Nanobody design against sesame cyclin-dependent kinase G-1

This site on cyclin-dependent kinase G-1 from Sesamum poses a problem of mixed chemistry. It consists mostly of β-strands, where aromatic and aliphatic side chains lie among glycines, a histidine and charges of both signs. A binder has to cover the nonpolar patches while accommodating the polar groups between them.

Target sequence: MISGSAYNYEYLNMIGHGSYGIVYKACDKRTGQIVAMKEEFNGLSTPTLREIAILKSLPQHPAIVGFKEVVRDDWDRVFVVMEHVENDLARFMAARRQPLRPNEVKCMMKQLLEGVKFLHENGVMHRDLKPSNILINKKGDLKICDFGSSFQERSDVEQRTKIYTILGRAKPDDNLFIRKFLEAAVISGVPLLTGLGFDLLKKLLEYDPEKRITAEAALNHGWFKESDPYFF

Starting nanobody: QVQLQESGGGLVQPGGSLRLSCTASESIDSLDVMGWYRQISGKERELVARIVIEFDKTDYSDSVKGRFTITRDNTKNTVYLQMNSLKRGDTAVYYCNAQRIPGRRLQYIWGQGTQVTVSS

Here is the predicted structure of the unmutated complex.
């Protein structure tokens, strides 16, 4: 599992304390790339091993956080080296002074659904989608992270079940996340969500897994093809 | 340069308690991490407990979790390790450690060590 040395990285600053230790911002001395180095204080945990296995099995995708390697330093600290992303959606939404505009909501929803579609195509169910597990950079690029509770499967029936789990089926926190996205478009003084927007929301929140819209079908929904909303 | 001075080591029976102290020569608010490593005879130095100063978070190795407690007193520039329910396997030299990242380099700062012996 350990494939490298922390000597290859220059620590820049601490950026947080995760569930398993300090998170450092660092620079890869070999390439100049900025990374996050996530410490595993008591060694690689089972959720972290699951996350690494999943991320290593996936092709690179812009909506999925990048895994680089596992390294050890001279003091036997173990770090998971990952793509650095400045913020998460929970903090981004909490700190925002201005309401989200409709095009911002659509852009974010499109990226999230593209990421979920990609995971589904590769047999992965995230199982814990929430704002704190969606990273966002200054350009507004979203990246799904935290695969420690995820599951990987390859049957068509299981893929439908995974879609419901990934899209936040039935859990209050997941449904609240979807509602907050659409509420930001409505509450911020933007015209009311159109009939197409409400139709997509209804389909995403459908309780019956067999009737719930897939990420692929949601991406093709007319709401994304609609001109800017009008206030009437 | 920050200097660290440990105290509080000694001999104790199994099941007993000790409190280690580590005093820094300057404000611990200028440091990123303070904590304790130990070296059991014949083994590599291992991290025992620490406080991550900026985030006011503590980390404990699994071998001491629930038995040891790390605390700080900023007014005395001191970090304490309360060691309860001591076992013979806790016998080691305990080193205070501090960490900071000046100029994009992680620096480890070490005390001289204090002996803890758990013996019947």
């Amino acid at each position: 599992m350990i494939s490298g040395s922390a000597y290859n990285y220059e620590y820049l600053n601490m950026i947080g304390h995760g569930s398993y230790g300090i998170v450092y911002k660092a620079c890869d001395k070999r390439t100049g790339q900025i990374v996050a180095m996530k410490e595993e204080f008591n060694g690689l945990s089972t959720p972290t091993l699951r996350e690494i296995a999943i991320l290593k099995s996936l092709p690179q995708h812009p909506a999925i956080v990048g895994f680089k390697e596992v390294v050890r330093d001279d003091w036997d600290r173990v770090f998971v080296v990952m793509e650095h992303v400045e913020n998460d959606l929970a903090r981004f939404m909490a700190a925002r002074r201005q309401p989200l505009r409709p095009n911002e909501v659509k852009c974010m929803m499109k990226q999230l659904l593209e990421g979920v579609k990609f995971l589904h195509e590769n047999g992965v169910m995230h199982r814990d989608l929430k704002p704190s597990n969606i990273l966002i950079n200054k350009k507004g690029d979203l990246k799904i992270c935290d695969f420690g509770s995820s599951f990987q499967e390859r049957s068509d029936v299981e893929q439908r079940t995974k879609i419901y789990t990934i899209l936040g089926r039935a859990k209050p926190d997941d449904n609240l996340f979807i509602r907050k996205f659409l509420e930001a478009a409505v509450i911020s003084g933007v015209p009311l969500l159109t009939g197409l927007g409400f139709d997509l929301l209804k389909k995403l929140l459908e309780y019956d897994p067999e009737k719930r819209i897939t990420a692929e079908a949601a991406l093709n929904h007319g709401w994304f093809k609609e001109s800017d909303p009008y206030f009437f | 340069q920050v200097q660290l001075q440990e105290s509080g080591g000694g001999l104790v029976q199994p099941g007993g308690s000790l409190r280690l102290s580590c005093t820094a020569s300057e404000s611990i608010d200028s440091l990123d991490v303070m904590g304790w490593y130990r070296q059991i005879s014949g083994k590599e130095r291992e991290l025992v407990a620490r406080i991550v100063i900026e985030f006011d978070k503590t980390d404990y190795s699994d071998s001491v979790k629930g038995r040891f407690t790390i605390t700080r007193d900023n007014t005395k520039n001191t970090v304490y390790l309360q060691m309860n329910s001591l076992k013979r396997g806790d016998t080691a030299v305990y080193y205070c450690n501090a960490q900071r990242i000046p100029g994009r380099r992680l620096q480890y700062i070490w005390g001289q060590g204090t002996q803890v012996t758990v013996s019947s």

Residues are numbered sequentially along each chain, not by an antibody scheme. All structures here are models, and the effects on binding are computed estimates that no experiment has checked. Each variant makes one replacement in the incumbent, the best design so far, and is compared with it.

Variant 1. D59S, in CDR2, is predicted to destabilize the complex greatly. The binder's D59 hydrogen-bonds to target H17 and rests against both H17 and F41. Serine is shorter and uncharged, so it may fail to reach the histidine, although the variant yields no reliable pose in which to check this.

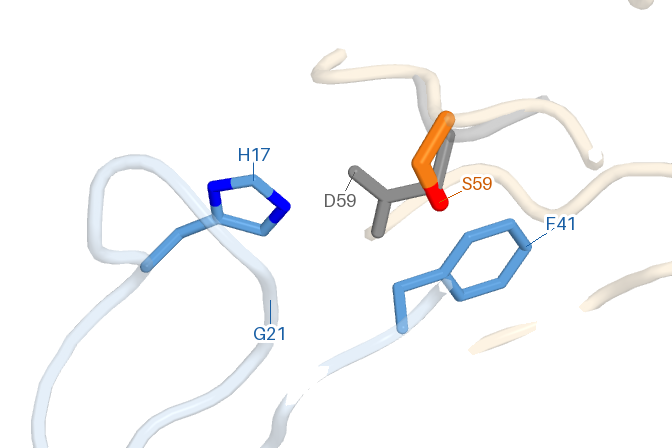
D59S overlaid on the earlier pose near target H17, G21 and F41, with the old side chain gray, the new one orange and target residues blue. Each close-up shows one of several predicted models, with close polar atoms joined by dashes; the text goes by what most predictions agree on, which may be fewer bonds.

Variant 2. D59Y gives a poorer predicted binder. Tyrosine could in principle stack with target F41 and offer H17 a hydroxyl, but the binder cannot be placed with confidence. The ring probably puts that hydroxyl too far out to substitute for the compact carboxylate.

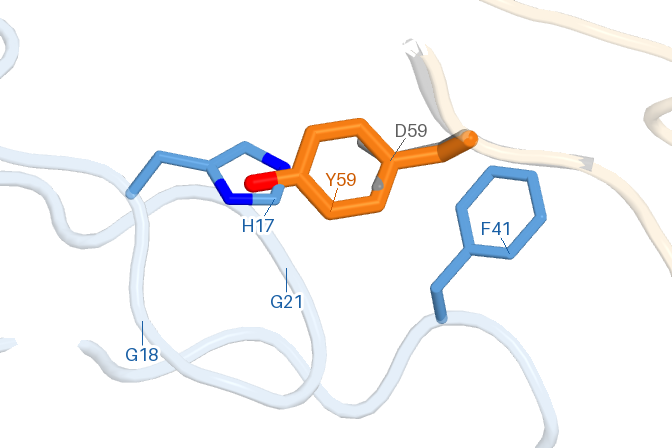
D59Y overlaid on the earlier pose, with target H17, G18, G21 and F41.

Variant 3. R104L, in CDR3, is far inferior by the score. The arginine lies along target E10 and L12, pairing a nonpolar stem with a positive tip. Leucine might suit L12 but offers the acidic E10 nothing, a plausible explanation that the uncertain pose cannot confirm.

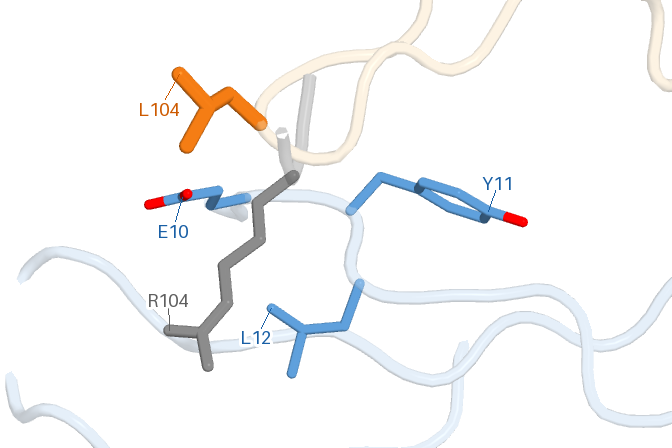
R104L beside target E10, Y11 and L12.

Variant 4. Y108F, also in CDR3, leaves predicted binding about the same, and the incumbent stays. Phenylalanine keeps the tyrosine's contact with target W75 but gives up its hydrogen bond to target R77. The binder's W110 also loses contact with W75. The hydroxyl appears dispensable as long as the ring remains.

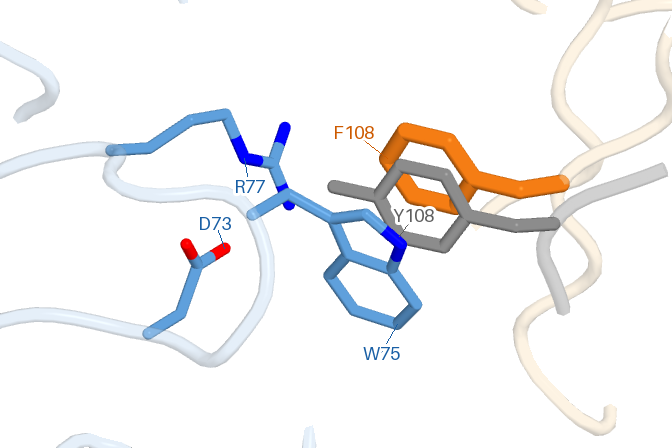
Y108F with target D73, W75 and R77.

Variant 5. With D59F, the design is a much poorer predicted binder and has no dependable pose. Phenylalanine cannot reproduce the aspartate's hydrogen bond to target H17. Since serine and tyrosine also fall short, the position seems to favor the carboxylate's particular reach and charge over either a hydroxyl or a ring.

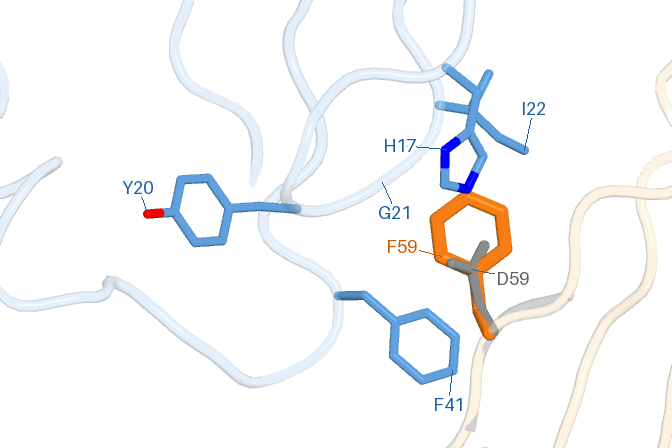
D59F overlaid on the earlier pose, among target H17, Y20, G21, I22 and F41.

Variant 6. L106W, in CDR3, is predicted to destabilize the complex severely. The leucine makes a nonpolar contact with target Y11. An indole offers more surface but may be too bulky for this spot; the modeled placement is too uncertain to demonstrate a clash.

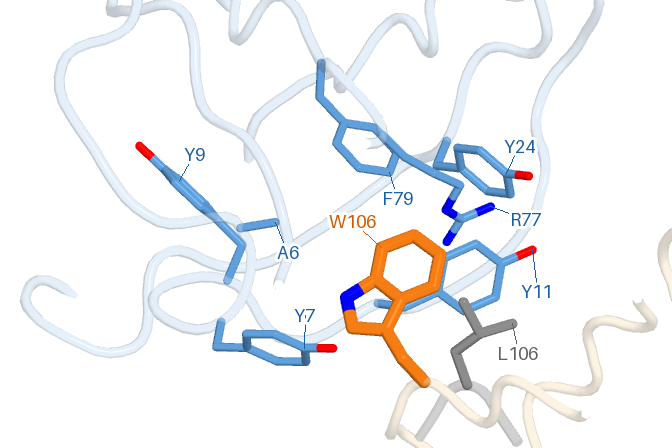
L106W with target A6, Y7, Y9, Y11, Y24, R77 and F79.

Variant 7. By the score, Y108V is far inferior, and no trustworthy pose emerges. Valine removes both the hydroxyl that bonds to target R77 and the ring that meets W75. Phenylalanine is tolerated here, so the missing ring is the likelier cause.

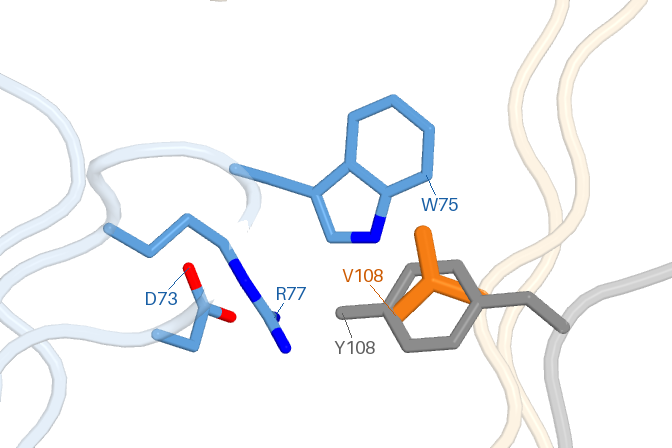
Y108V near target D73, W75 and R77.

Variant 8. V52T, in CDR2, is predicted to stabilize the complex and becomes the incumbent. Threonine preserves valine's branched shape and its contacts with target M14, H17 and I22, while adding a hydrogen bond to H17. Elsewhere, binder K57 bonds to the backbone of target H17, and binder R104 forms a backbone-to-backbone hydrogen bond with target Y11. Binder Y60 and D62 lose their backbone hydrogen bonds to target N42. Supplying a polar partner without sacrificing fit probably helps, though these other changes may contribute.

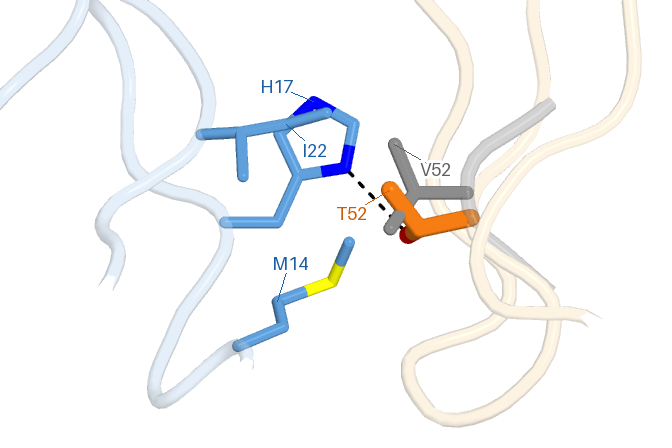
V52T with target M14, H17 and I22.

Variant 9. R50W, in CDR2, makes a far poorer predicted binder. The arginine forms a salt bridge with target E39 and lies against I22 and F41, despite the nearby positive charge of target R77. Tryptophan instead meets target G16 and H17, hydrogen-bonding to the latter, and the pose shifts. Binder V33 picks up target M14 and binder E44 picks up N42, but binder L47 leaves F41 and T52 loses both M14 and its bond to H17. The new contacts apparently cannot make up for the lost charge pair and packing.

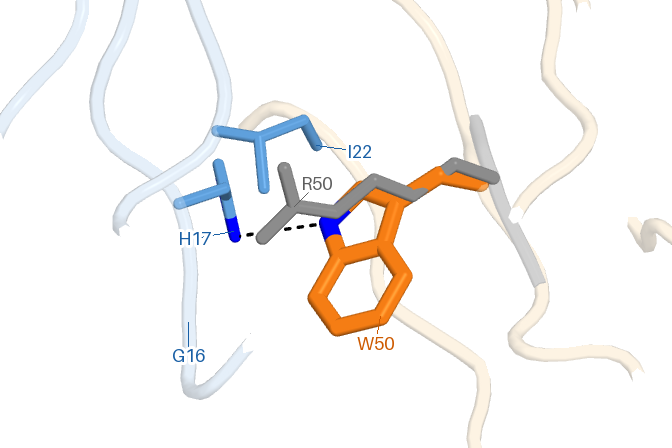
R50W with target G16, H17 and I22, the old binder superimposed on the new pose.

Variant 10. P102E, in CDR3, is superior by the score and joins V52T in the incumbent. Neither proline nor glutamate touches the target consistently, and binder K57 loses its hydrogen bond to the H17 backbone, so the contacts do not explain the gain. A change in loop flexibility or overall charge is possible.

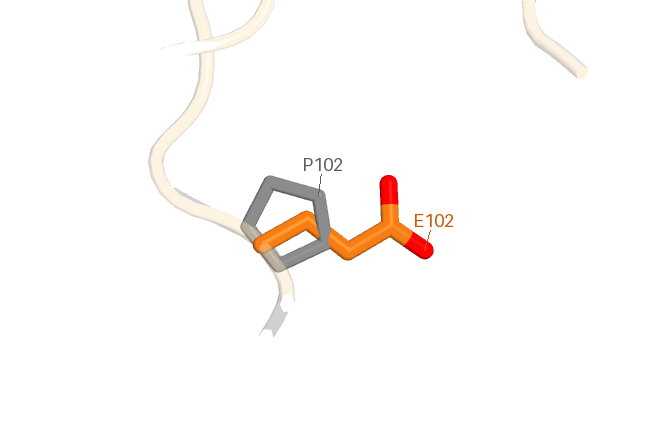
P102E, with no target residue close enough to be drawn.

Variant 11. R104Q is predicted to destabilize the complex substantially. In this incumbent, the arginine has a salt bridge with target E10, contact with L12 and the backbone bond to Y11. Glutamine retains that backbone bond and still touches E10, but loses the salt bridge and L12. Binder F55 also loses target H17, and binder I101 loses L12. Together with the leucine result, this suggests a need for both length and positive charge.

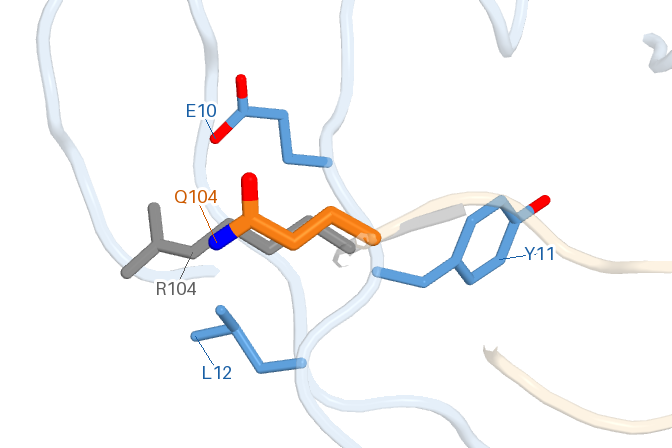
R104Q beside target E10, Y11 and L12.

Variant 12. F55H, in CDR2, is inferior by the score. Phenylalanine covers the target strand from M14 through I15 and G16 to H17, whereas histidine only grazes H17. Binder T52 and K57 also lose contact with H17, while binder V33, L47 and S61 gain contacts with target I22, N42 and F41, respectively. A smaller, more polar ring seems less suited to lying over the strand, where glycine leaves the backbone exposed.

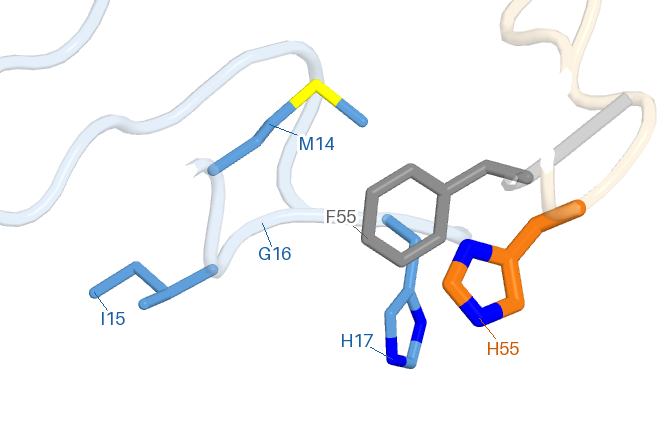
F55H with target M14, I15, G16 and H17.

Variant 13. A much poorer predicted binder results from R50N, and its position on the target is unresolved. Asparagine is neutral and probably too short to span target I22 and F41 toward E39. Removing the like-charge pairing with target R77 does not appear to compensate, just as with tryptophan.

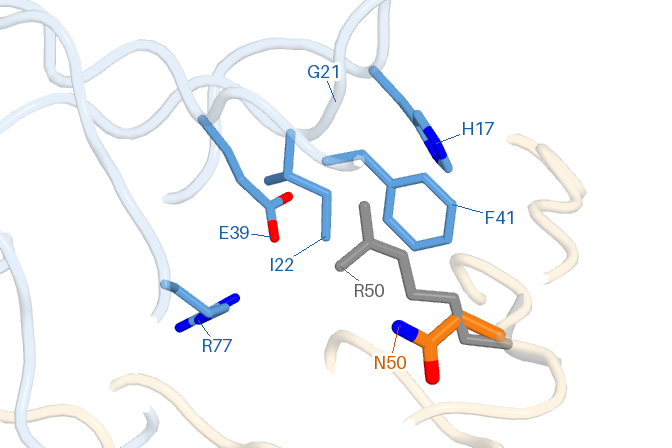
R50N overlaid on the earlier pose, with target H17, G21, I22, E39, F41 and R77.

Variant 14. Y108V, now on the V52T+P102E background, is predicted to destabilize the complex, though less sharply than before. This time the model shows valine touching target W75, without the hydrogen bond to R77. Phenylalanine lacks that bond too, so the deficit more likely reflects valine's smaller, nonaromatic surface.

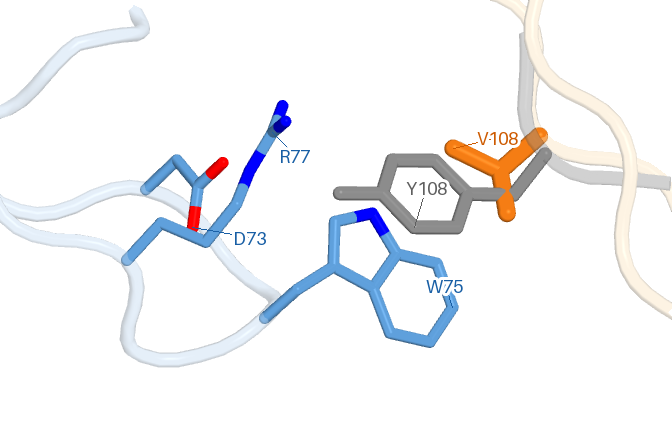
Y108V near target D73, W75 and R77.

Variant 15. F55L yields a poorer predicted binder. Of the target strand from M14 to H17, leucine contacts only G16. Binder Q99 gains a hydrogen bond to target R77, but binder T52 loses H17 and I101 loses L12. Hydrophobicity alone seems insufficient without the broad, flat ring.

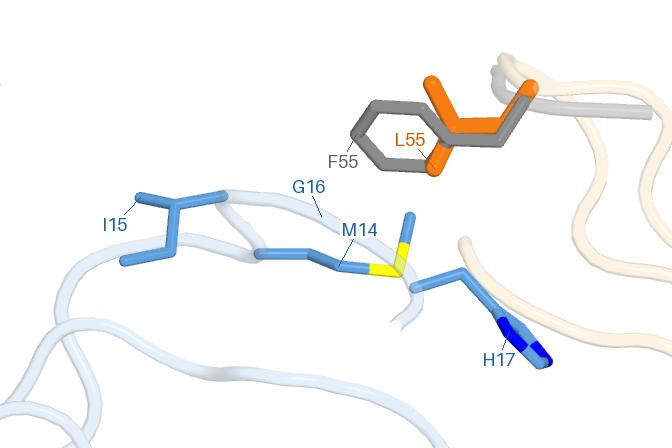
F55L with target M14, I15, G16 and H17.

Variant 16. Q99Y, in CDR3, is markedly inferior by the score. The glutamine only brushes target Y24 and R77, but that need not mean there is space for a rigid ring. Tyrosine may crowd the interface or disturb the loop; without a reliable pose, the cause stays open.

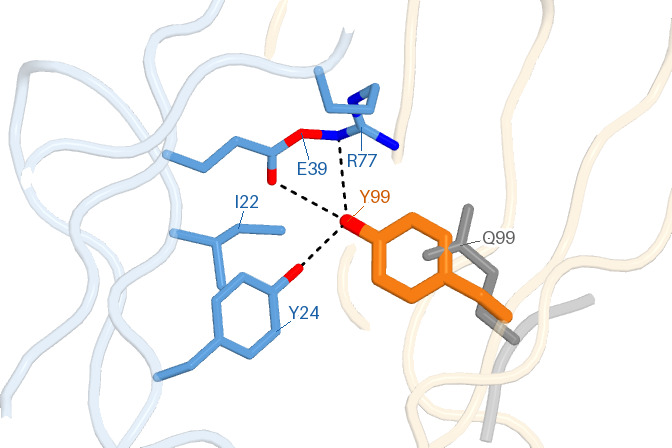
Q99Y among target I22, Y24, E39 and R77.

Variant 17. F55N is predicted to destabilize the complex strongly. Asparagine keeps no lasting contact with the target strand that phenylalanine covers. Binder Q99 and Y108 gain contacts with target R77, while binder T52 loses I22 and I101 loses L12. This small, polar residue fares worse than histidine or leucine, consistent with a need for broad nonpolar coverage.

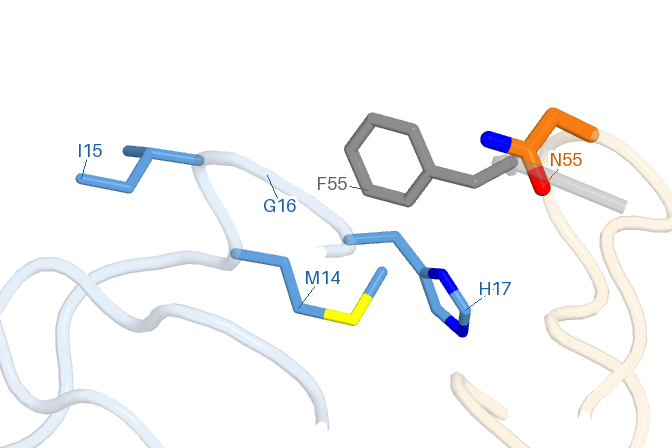
F55N with target M14, I15, G16 and H17.

The best design overall is V52T+P102E. It is a far better predicted binder than the starting nanobody, and its modeled interface is of moderate confidence.

Final nanobody: QVQLQESGGGLVQPGGSLRLSCTASESIDSLDVMGWYRQISGKERELVARITIEFDKTDYSDSVKGRFTITRDNTKNTVYLQMNSLKRGDTAVYYCNAQRIEGRRLQYIWGQGTQVTVSS

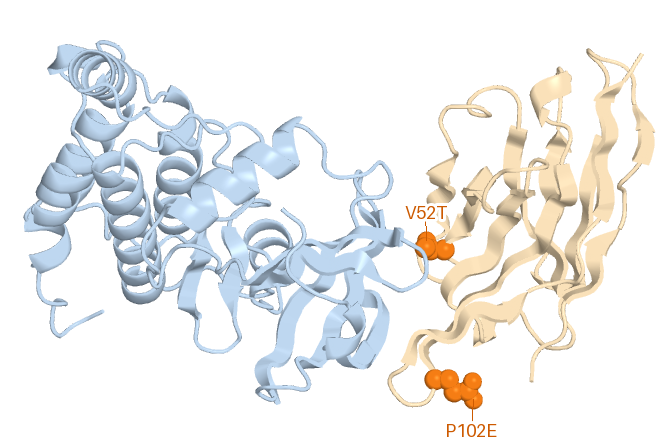
The final complex, with the target pale blue, the binder pale orange and the side chains that differ from the start as orange spheres.

The predictions favor a binder whose CDR2 surrounds target H17 with compact polar partners, T52 and D59, while F55 lays a nonpolar ring over target M14 to H17. They favor long, positive side chains at binder positions 50 and 104, reaching target E39 and E10. Binder position 108 does best with an aromatic ring against target W75, its hydroxyl optional, and position 106 prefers leucine to tryptophan beside target Y11. Glutamate is favored over proline at binder position 102 for reasons the contacts leave unexplained. Binder I101 against target Y11 to N13 and Y24, L47 against F41, and W110 against W75 also support the modeled interface, but are not varied here.

On these predictions, avoid neutralizing either arginine, shrinking the rings at binder positions 55 and 108, trading D59 for serine, or introducing large aromatics at binder positions 50, 59, 99 and 106.